The surface this binder covers is a patchwork: a short stretch of helix rich in charge, the end of a second helix that runs into a glycine-containing loop, and a long loop carrying arginines, a proline, a leucine and a tryptophan. It offers charged side chains, greasy ones, and a good deal of exposed backbone that can hydrogen-bond. The target is a catechol 2,3-dioxygenase-like lactoylglutathione lyase family enzyme from Actinomycetes, and the sequence shown may be one domain of it. Everything said here about structure or binding comes from computer prediction, not from measurement at the bench.

Target: MPIATLRGVTLDCADPRALARFYRELTGMRLGYDADDFVALTDGSGFDLGFQRVDRYRAPLWPGQDVPQQLHLDLRVEDLDAAEKLALEFGAVRPDHQPGGDRWRVLLDPAGHPFCLVVG

Starting binder: SLVASAEILANGNNIAVVRRTEEDGTTYLYLGNLMQVIYEVLGEDDIEPTEENIDKAYEAFMKKAEEAGFKASDEDKAEIREAVRKQLEAYQ

Predicted structure:
Amino acid sequence: MPIATLRGVTLDCADPRALARFYRELTGMRLGYDADDFVALTDGSGFDLGFQRVDRYRAPLWPGQDVPQQLHLDLRVEDLDAAEKLALEFGAVRPDHQPGGDRWRVLLDPAGHPFCLVVG
Amino acid sequence: SLVASAEILANGNNIAVVRRTEEDGTTYLYLGNLMQVIYEVLGEDDIEPTEENIDKAYEAFMKKAEEAGFKASDEDKAEIREAVRKQLEAYQ
């Protein structure tokens, strides 16, 4: 019998509302908590995506380990090109380095966190 | 949704410039991956919000954006320079 369930993931950022809005547009999750220093999105499953304001926020430098990523999210999509286009419109950046070929695409969110769009 | 529209003005050279318009009509520029440019040009040890550092970071970001096709108005340039200042101040 497991002793825990995965309750959520929290991303550091300078602007929780802006980062939450980005993921809300991409995922359709709804606002579950909204304060100056912390915002959370939910889909009703008991899992939350959180956004924690930190002072002197330092965005990752991807690829590489000079400022390593904190974590990255994998977001399942039906069509990589269509999903990328919408993500860019919402404020993602496409880095030049793309190791995923036809299977996944790396983008940077508004806080500079790498995340993957994946098919399958 | 809160965003009424977005226009990608540049996305290349590991940066983005996006003009966003909110539902209330407010329009502003969003600068994607600005901190990467700041690290590249200033390093981690000298990123104080001095006018010299702001100028260096601004010029570096604008070079990448213009190479990616961005056509900045004078108003865009002022807005971007102010965004650079705010980013350096927030980093402290």
């Amino acid at each position: 019998m497991p002793i825990a369930t995965l309750r959520g993931v929290t991303l550091d950022c300078a602007d929780p509302r802006a980062l939450a809005r980005f993921y809300r547009e991409l995922t359709g999750m709804r606002l579950g908590y909204d304060a100056d220093d912390f915002v959370a999105l939910t889909d009703g499953s008991g899992f939350d995506l959180g956004f924690q304001r930190v002072d002197r926020y330092r965005a990752p430098l991807w690829p590489g380990q000079d400022v390593p990523q904190q974590l990255h999210l994998d977001l399942r999509v039906e069509d990589l090109d269509a999903a990328e286009k919408l993500a860019l419109e919402f404020g993602a950046v496409r880095p030049d380095h793309q190791p995923g070929g036809d299977r996944w695409r790396v983008l940077l969110d508004p806080a500079g966190h790498p995340f993957c769009l994946v098919v399958g | 949704s809160l965003v009424a529209s977005a226009e990608i003005l540049a996305n290349g050279n590991n940066i983005a410039v996006v003009r966003r318009t909110e539902e209330d009509g407010t329009t502003y520029l969003y600068l994607g991956n600005l901190m990467q440019v700041i690290y590249e040009v200033l390093g981690e040890d000298d990123i104080e919000p001095t006018e010299e550092n702001i100028d260096k970071a601004y010029e570096a970001f604008m070079k990448k954006a213009e190479e990616a096709g961005f056509k900045a108005s004078d108003e865009d340039k002022a807005e971007i320079r102010e965004a650079v200042r705010k980013q350096l101040e927030a980093y402290q």

In the starting model, the binder's strands lie near the target's R21, L88 to F90 and the loop from G91 to P95. I8 packs against L88 and E89, the N11 side chain hydrogen-bonds to the backbone of A92 and R94, E22 forms a salt bridge with R21, and Y28 hydrogen-bonds to R21. Binder helix 1 reaches L61 through Q36 and Y39, while the end of helix 3 meets R56 and R58. Each trial below changes the best design so far, which we call the parent. Try to guess each result from the chemistry before reading on.

Trial 1 pairs R20Y with A90R. If R20Y+A90R is tested, it should come out level with the parent, which therefore stays. Binder R20, on strand 2, sits near the target's R21, a like charge, and its side chain bonds to the backbone of F90. Y20 bonds to the backbone of E89, F90 and G91 and packs on F90, while R90, on helix 3, gains a salt bridge with the target's D15. Elsewhere Y30 loses its bond to the G91 backbone and Y39 its packing on L61, so gains and losses perhaps cancel.

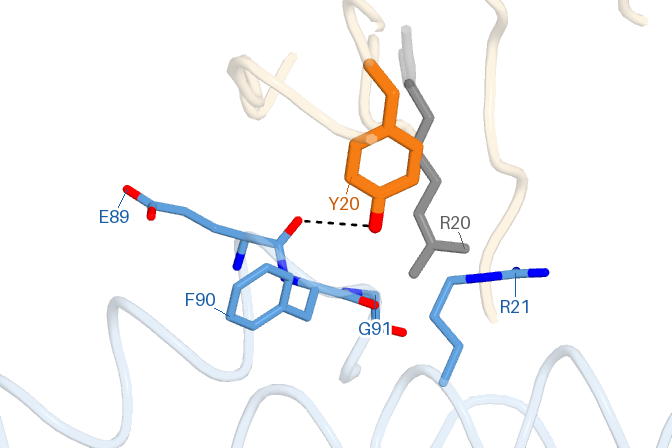
Close-up of R20Y, with the old side chain in gray, the new one in orange and target residues R21, E89, F90 and G91 in blue. Here and below, any dashes link polar atoms that lie close in one sampled model; the discussion ignores those that don't recur across predictions.

Trial 2 is L34E, at the start of binder helix 1. The L34E variant is compared with the parent, and its predicted binding is judged better, so it becomes the new parent. Neither the leucine nor the glutamate has a steady contact with the target. The contacts do not explain the gain; we simply note that a greasy residue gives way to a charged one away from the interface.

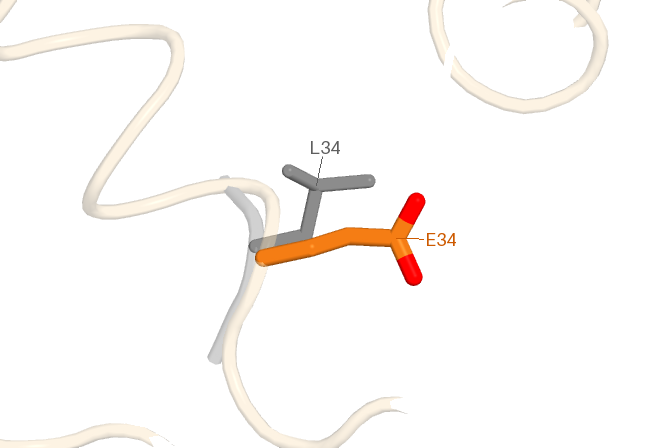
Close-up of L34E, where no target residue is close enough to be drawn.

Trial 3 is Q36R, two residues further along the same helix. Q36R may render the binder, by prediction, about as potent as the parent, and the parent stays. Q36 packs on the target's L61, and so does R36. With the same neighbor touched in the same way, a level result is unsurprising.

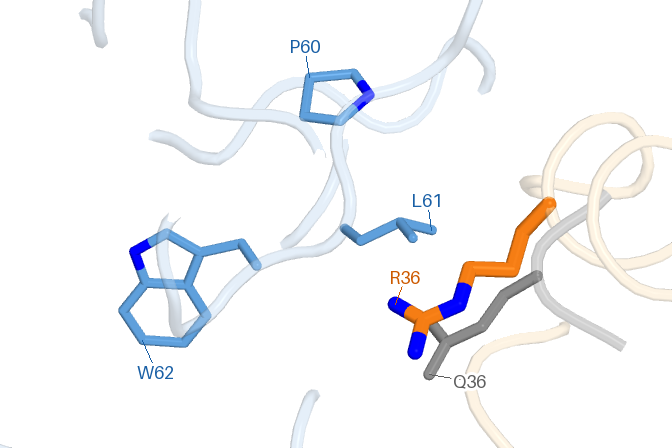
Close-up of Q36R beside target residues P60, L61 and W62.

Trial 4 combines Y30I, on strand 3, with Q87E, on helix 3. With Y30I+Q87E, the predicted affinity of the binder for the target rises by a large margin, and the pair is carried forward. Y30 packs on the target's G91 and P110; I30 makes only light contact with F90 and G91. E87 comes lightly near A14, where Q87 has no steady partner. The larger shifts are elsewhere: V18 now packs on E89, R20 forms a salt bridge with E25, and the backbone of N33 bonds to that of P110, though N14 loses its bond to the D96 backbone. Possibly the smaller, nonpolar isoleucine lets the neighboring strands settle closer, but the two changes come together and neither can claim the credit.

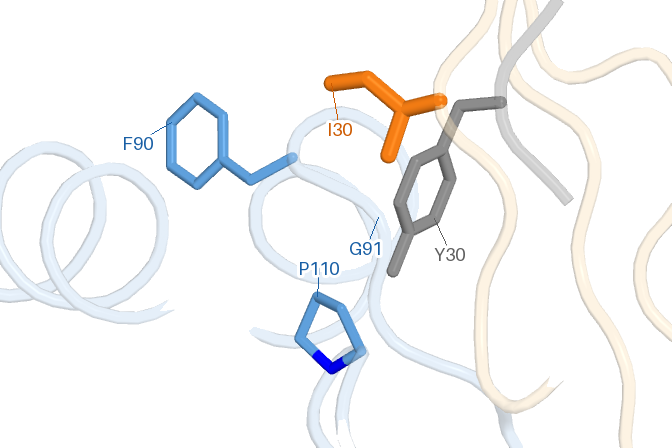
Close-up of Y30I beside target residues F90, G91 and P110.

Trial 5 is N11V, on strand 1. Tagged N11V, the binder is now predicted to bind the target far less readily, and the parent stays. The N11 side chain hydrogen-bonds to the backbone of the target's A92 and R94. For the valine variant, the model no longer settles on a dependable placement, so new contacts cannot be read. A likely reason is that valine's side chain cannot hydrogen-bond, leaving that backbone unsatisfied.

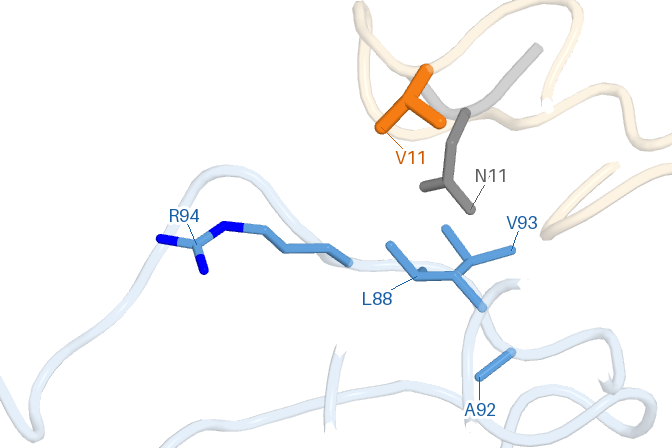
Close-up of N11V beside target residues L88, A92, V93 and R94.

Trial 6 is A16L, on strand 2. Seemingly, the A16L variant's predicted affinity for the target is much lower than the parent's, so the parent stays. A16 lies lightly against the target's G91, A92 and V93. With leucine there, the predicted pose becomes unreliable. The inference is one of size: a bulky side chain probably has no room where alanine already touches the loop.

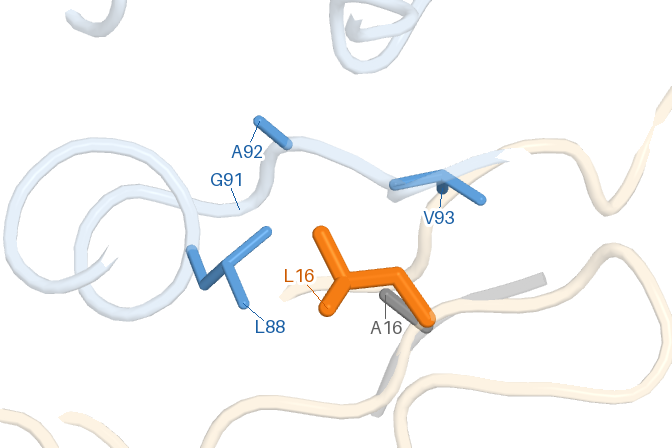
Close-up of A16L, laid onto the earlier design's pose, with target residues L88, G91, A92 and V93.

Trial 7 joins N33M, in the loop before helix 1, to Y91L, near the end of helix 3. If N33M+Y91L is tested, it should come out far behind the parent, which is kept. In the parent, the N33 backbone bonds to the backbone of P110, while Y91 packs on the target's R56 and shares a backbone bond with it. The double variant has no trustworthy pose to read. Losing the aromatic ring beside R56 may hurt, but the pairing leaves the blame undivided.

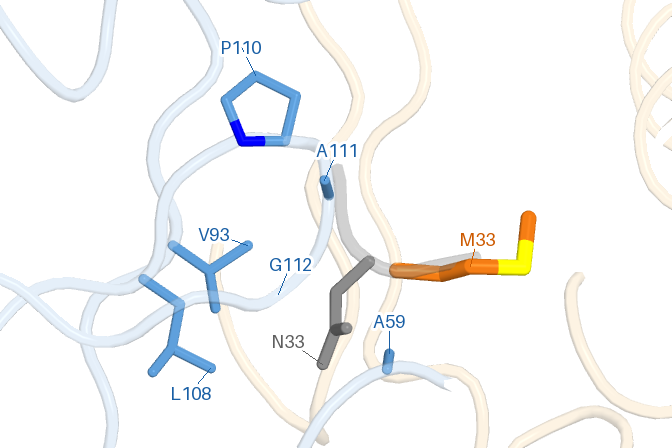
Close-up of N33M, laid onto the earlier design's pose, with target residues A59, V93, L108, P110, A111 and G112.

Trial 8 joins A6N, on strand 1, to N14L, in the loop that follows. The A6N+N14L variant is compared with the parent, and its predicted binding is judged far worse; the parent stays. A6 packs on the target's E89, and N14 lightly meets V93 and P95. Once more the model finds no firm placement. Both changes enlarge or alter a side chain beside the target, and which one does the harm cannot be told.

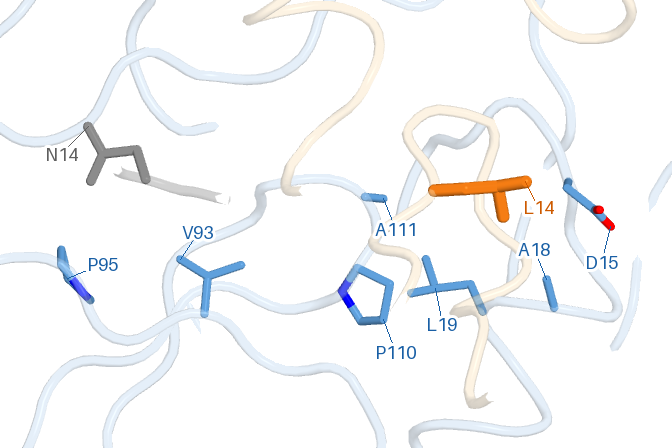
Close-up of N14L, laid onto the earlier design's pose, with target residues D15, A18, L19, V93, P95, P110 and A111.

Trial 9 is Y28H, on strand 3. Y28H may render the binder less potent than the parent at binding the target, according to the prediction, and it is not carried forward. Y28 hydrogen-bonds to the target's R21; H28 has no steady partner. N14 regains its bond to the D96 backbone, but the backbone links from N33 to P110, A90 to R53 and Y91 to R56 all disappear. Histidine is smaller than tyrosine and lacks its hydroxyl, which may be why R21 is let go.

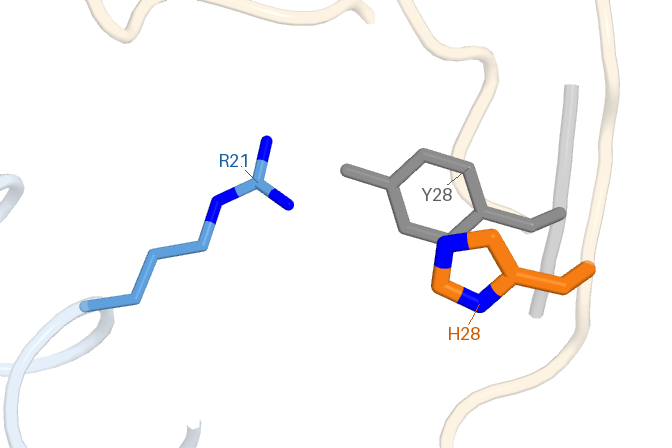
Close-up of Y28H beside target residue R21.

Trial 10 returns to position 11 with N11S. With N11S, the computed affinity of the binder for the target falls sharply, and the parent stays. The contacts at stake are again the side-chain bonds to the backbone of A92 and R94, and again no dependable pose emerges. Serine is polar, so polarity alone does not seem to suffice; its shorter side chain perhaps cannot serve both partners as asparagine does.

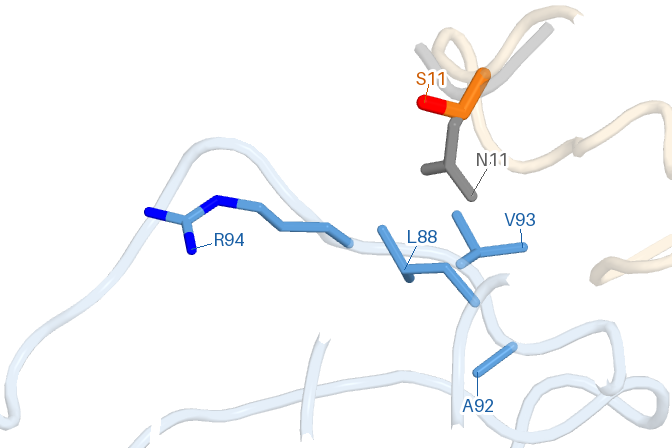
Close-up of N11S, laid onto the earlier design's pose, with target residues L88, A92, V93 and R94.

Trial 11 is Q36R again, now on a parent that carries Y30I and Q87E. Tagged Q36R, the binder is now predicted to bind the target more readily than the parent, and the change is carried forward. R36 still packs on L61, as Q36 does, but its side chain also hydrogen-bonds to the backbone of W62. That bond is absent from the model in trial 3, which may be why the same change now pays: context matters.

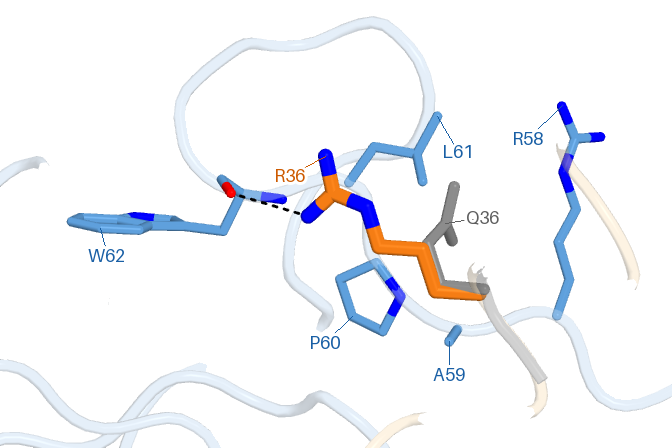
Close-up of Q36R beside target residues R58, A59, P60, L61 and W62.

Trial 12 is G32H, at the end of strand 3. Seemingly, the G32H variant's predicted affinity for the target is far lower than the parent's, which stays. G32 passes close to the target's G91, V93 and P110, and with histidine the pose is lost. Glycine has no side chain, so an added ring likely crowds this spot.

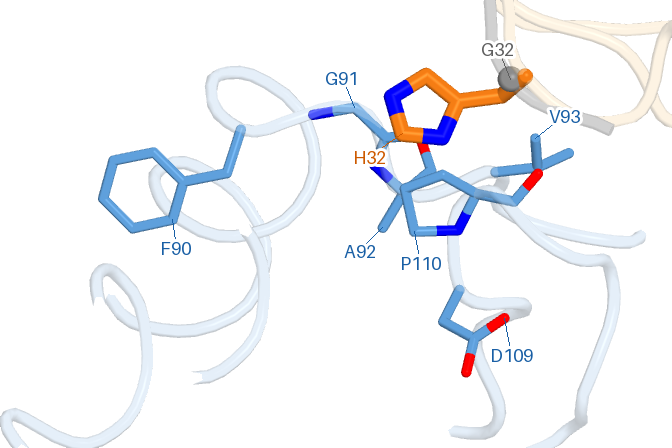
Close-up of G32H, laid onto the earlier design's pose, with target residues F90, G91, A92, V93, D109 and P110.

Trial 13 pairs V18A, on strand 2, with M35F, on helix 1. If V18A+M35F is tested, it should come out far behind the parent, which is kept. V18 packs on the target's E89, whereas A18 only grazes L88 and E89. M35 has a light contact with Y57 that F35 does not keep. Alanine's smaller side chain plausibly weakens the packing, but the size of the drop cannot be assigned to either change.

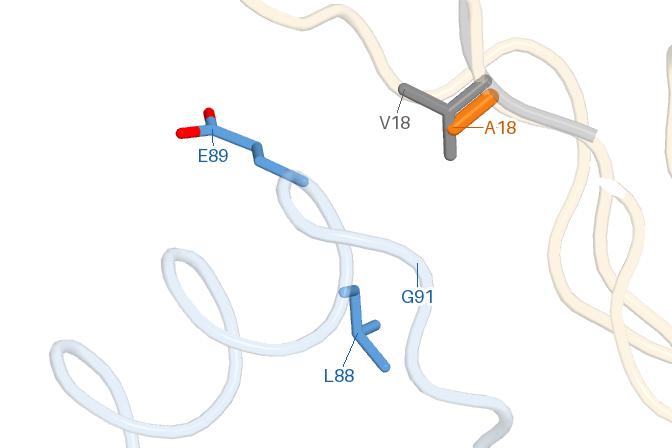
Close-up of V18A beside target residues L88, E89 and G91.

Trial 14 pairs I8T, on strand 1, with R36E, on helix 1. The I8T+R36E variant is compared with the parent, and its predicted binding is judged far worse, so the parent stays. I8 packs on L88 and E89; R36 packs on L61 and bonds to the W62 backbone. No reliable pose shows what replaces them. Threonine is more polar than isoleucine and glutamate reverses arginine's charge, so either could be at fault.

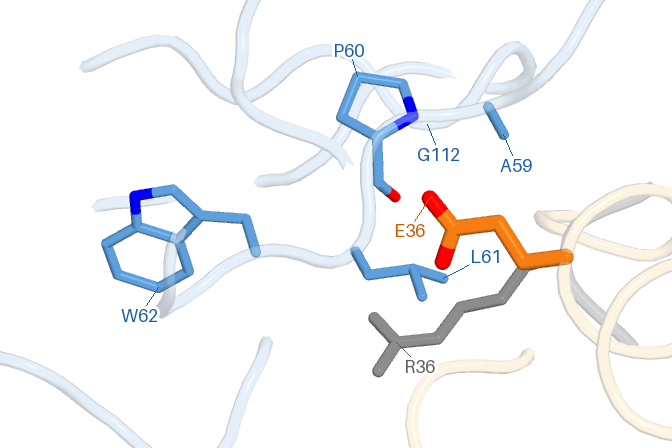
Close-up of R36E, laid onto the earlier design's pose, with target residues A59, P60, L61, W62 and G112.

Trial 15 is I15L, on strand 2. I15L may render the binder about as potent as the parent in the prediction, and the parent stays. Both side chains lie lightly against the target's V93. Isoleucine and leucine are equally greasy and alike in size, so little changes.

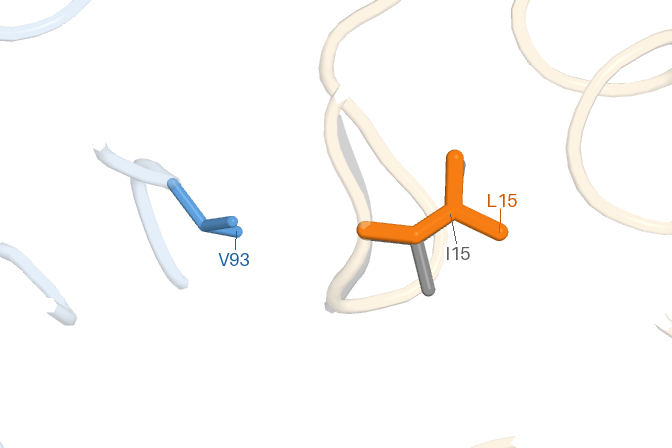
Close-up of I15L beside target residue V93.

Trial 16 is N33H, a single change in the loop before helix 1. With N33H, the predicted affinity of the binder for the target falls a long way, and the parent stays. H33 packs on the target's V93, L108 and G112, which looks like a gain, but the backbone bond between N33 and P110 is gone. The larger ring may push the loop out of the position that bond needs.

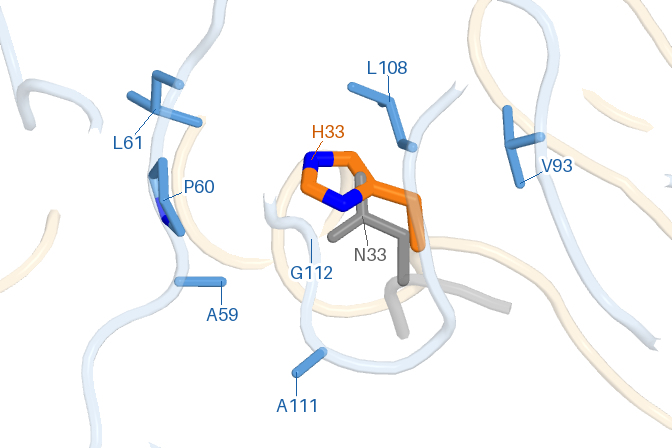
Close-up of N33H beside target residues A59, P60, L61, V93, L108, A111 and G112.

Trial 17 is P49A, in a binder loop. Tagged P49A, the binder is predicted to bind the target about as before, and the parent stays. Neither proline nor alanine has a steady contact with the target. Elsewhere N33 gains packing on G112 while E44 loses its packing on R58, a small exchange that fits a level result.

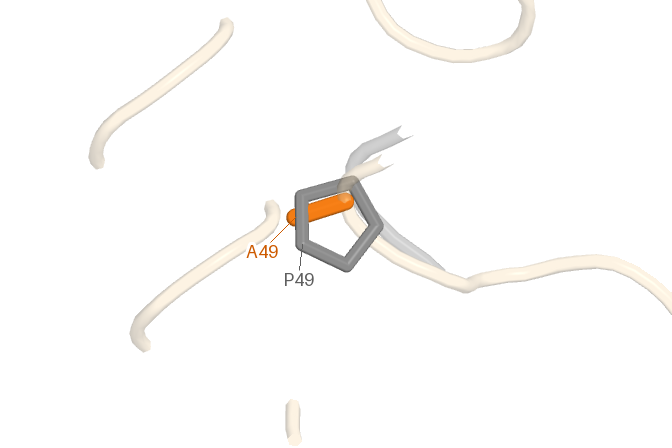
Close-up of P49A, where no target residue is close enough to be drawn.

Trial 18 is N11S once more, now on the parent that carries R36. Seemingly, the N11S variant's predicted affinity for the target is far lower than the parent's, so the parent stays. The asparagine bonds to the backbone of A92 and R94 are at stake as before, and the pose is again unreliable. R36 does not rescue the shorter serine.

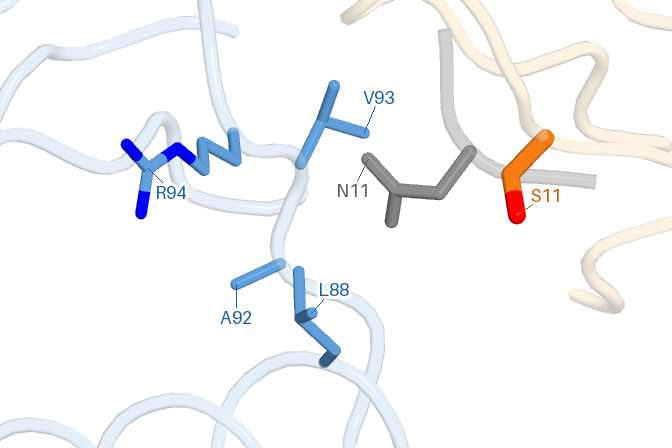
Close-up of N11S beside target residues L88, A92, V93 and R94.

The best design is thus the starting binder with L34E+Y30I+Q36R+Q87E, and it is predicted to bind far better than the start.

Final binder: SLVASAEILANGNNIAVVRRTEEDGTTYLILGNEMRVIYEVLGEDDIEPTEENIDKAYEAFMKKAEEAGFKASDEDKAEIREAVRKELEAYQ

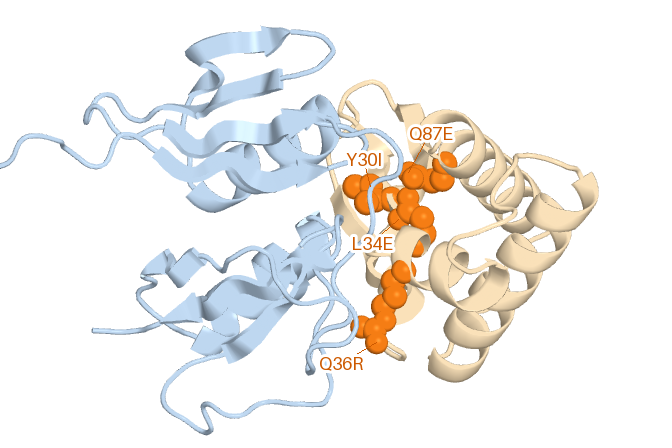
The whole final complex, with the target in pale blue, the binder in pale orange and the side chains that differ from the start as orange spheres.

What does this target want from a binder? The predictions favor, above all, an asparagine at position 11, whose side chain bonds to the backbone of A92 and R94; valine and serine both fail there. Beside that same loop they favor very small residues, alanine at 16 and glycine at 32, and they disfavor leucine and histidine respectively. At 28 they favor tyrosine, which hydrogen-bonds to R21. At 33 they favor asparagine, with its backbone bonded to P110, and histidine's extra packing does not make up for losing that bond. Arginine at 36 suits L61 and the W62 backbone, though its benefit appears only once Y30I and Q87E are in place. Those two help greatly as a pair, and their shares remain unknown.

Other lessons are softer, because the changes came together: keep A6, I8 and V18 against L88 and E89, and Y91 against R56. Positions 15 and 49 tolerate the conservative swaps tried. L34E helps for reasons the contacts do not show. What the predictions warn against is bulk pressed into the tight loop around G91 to V93, and the loss of side chains or backbone positions that satisfy the target's exposed backbone.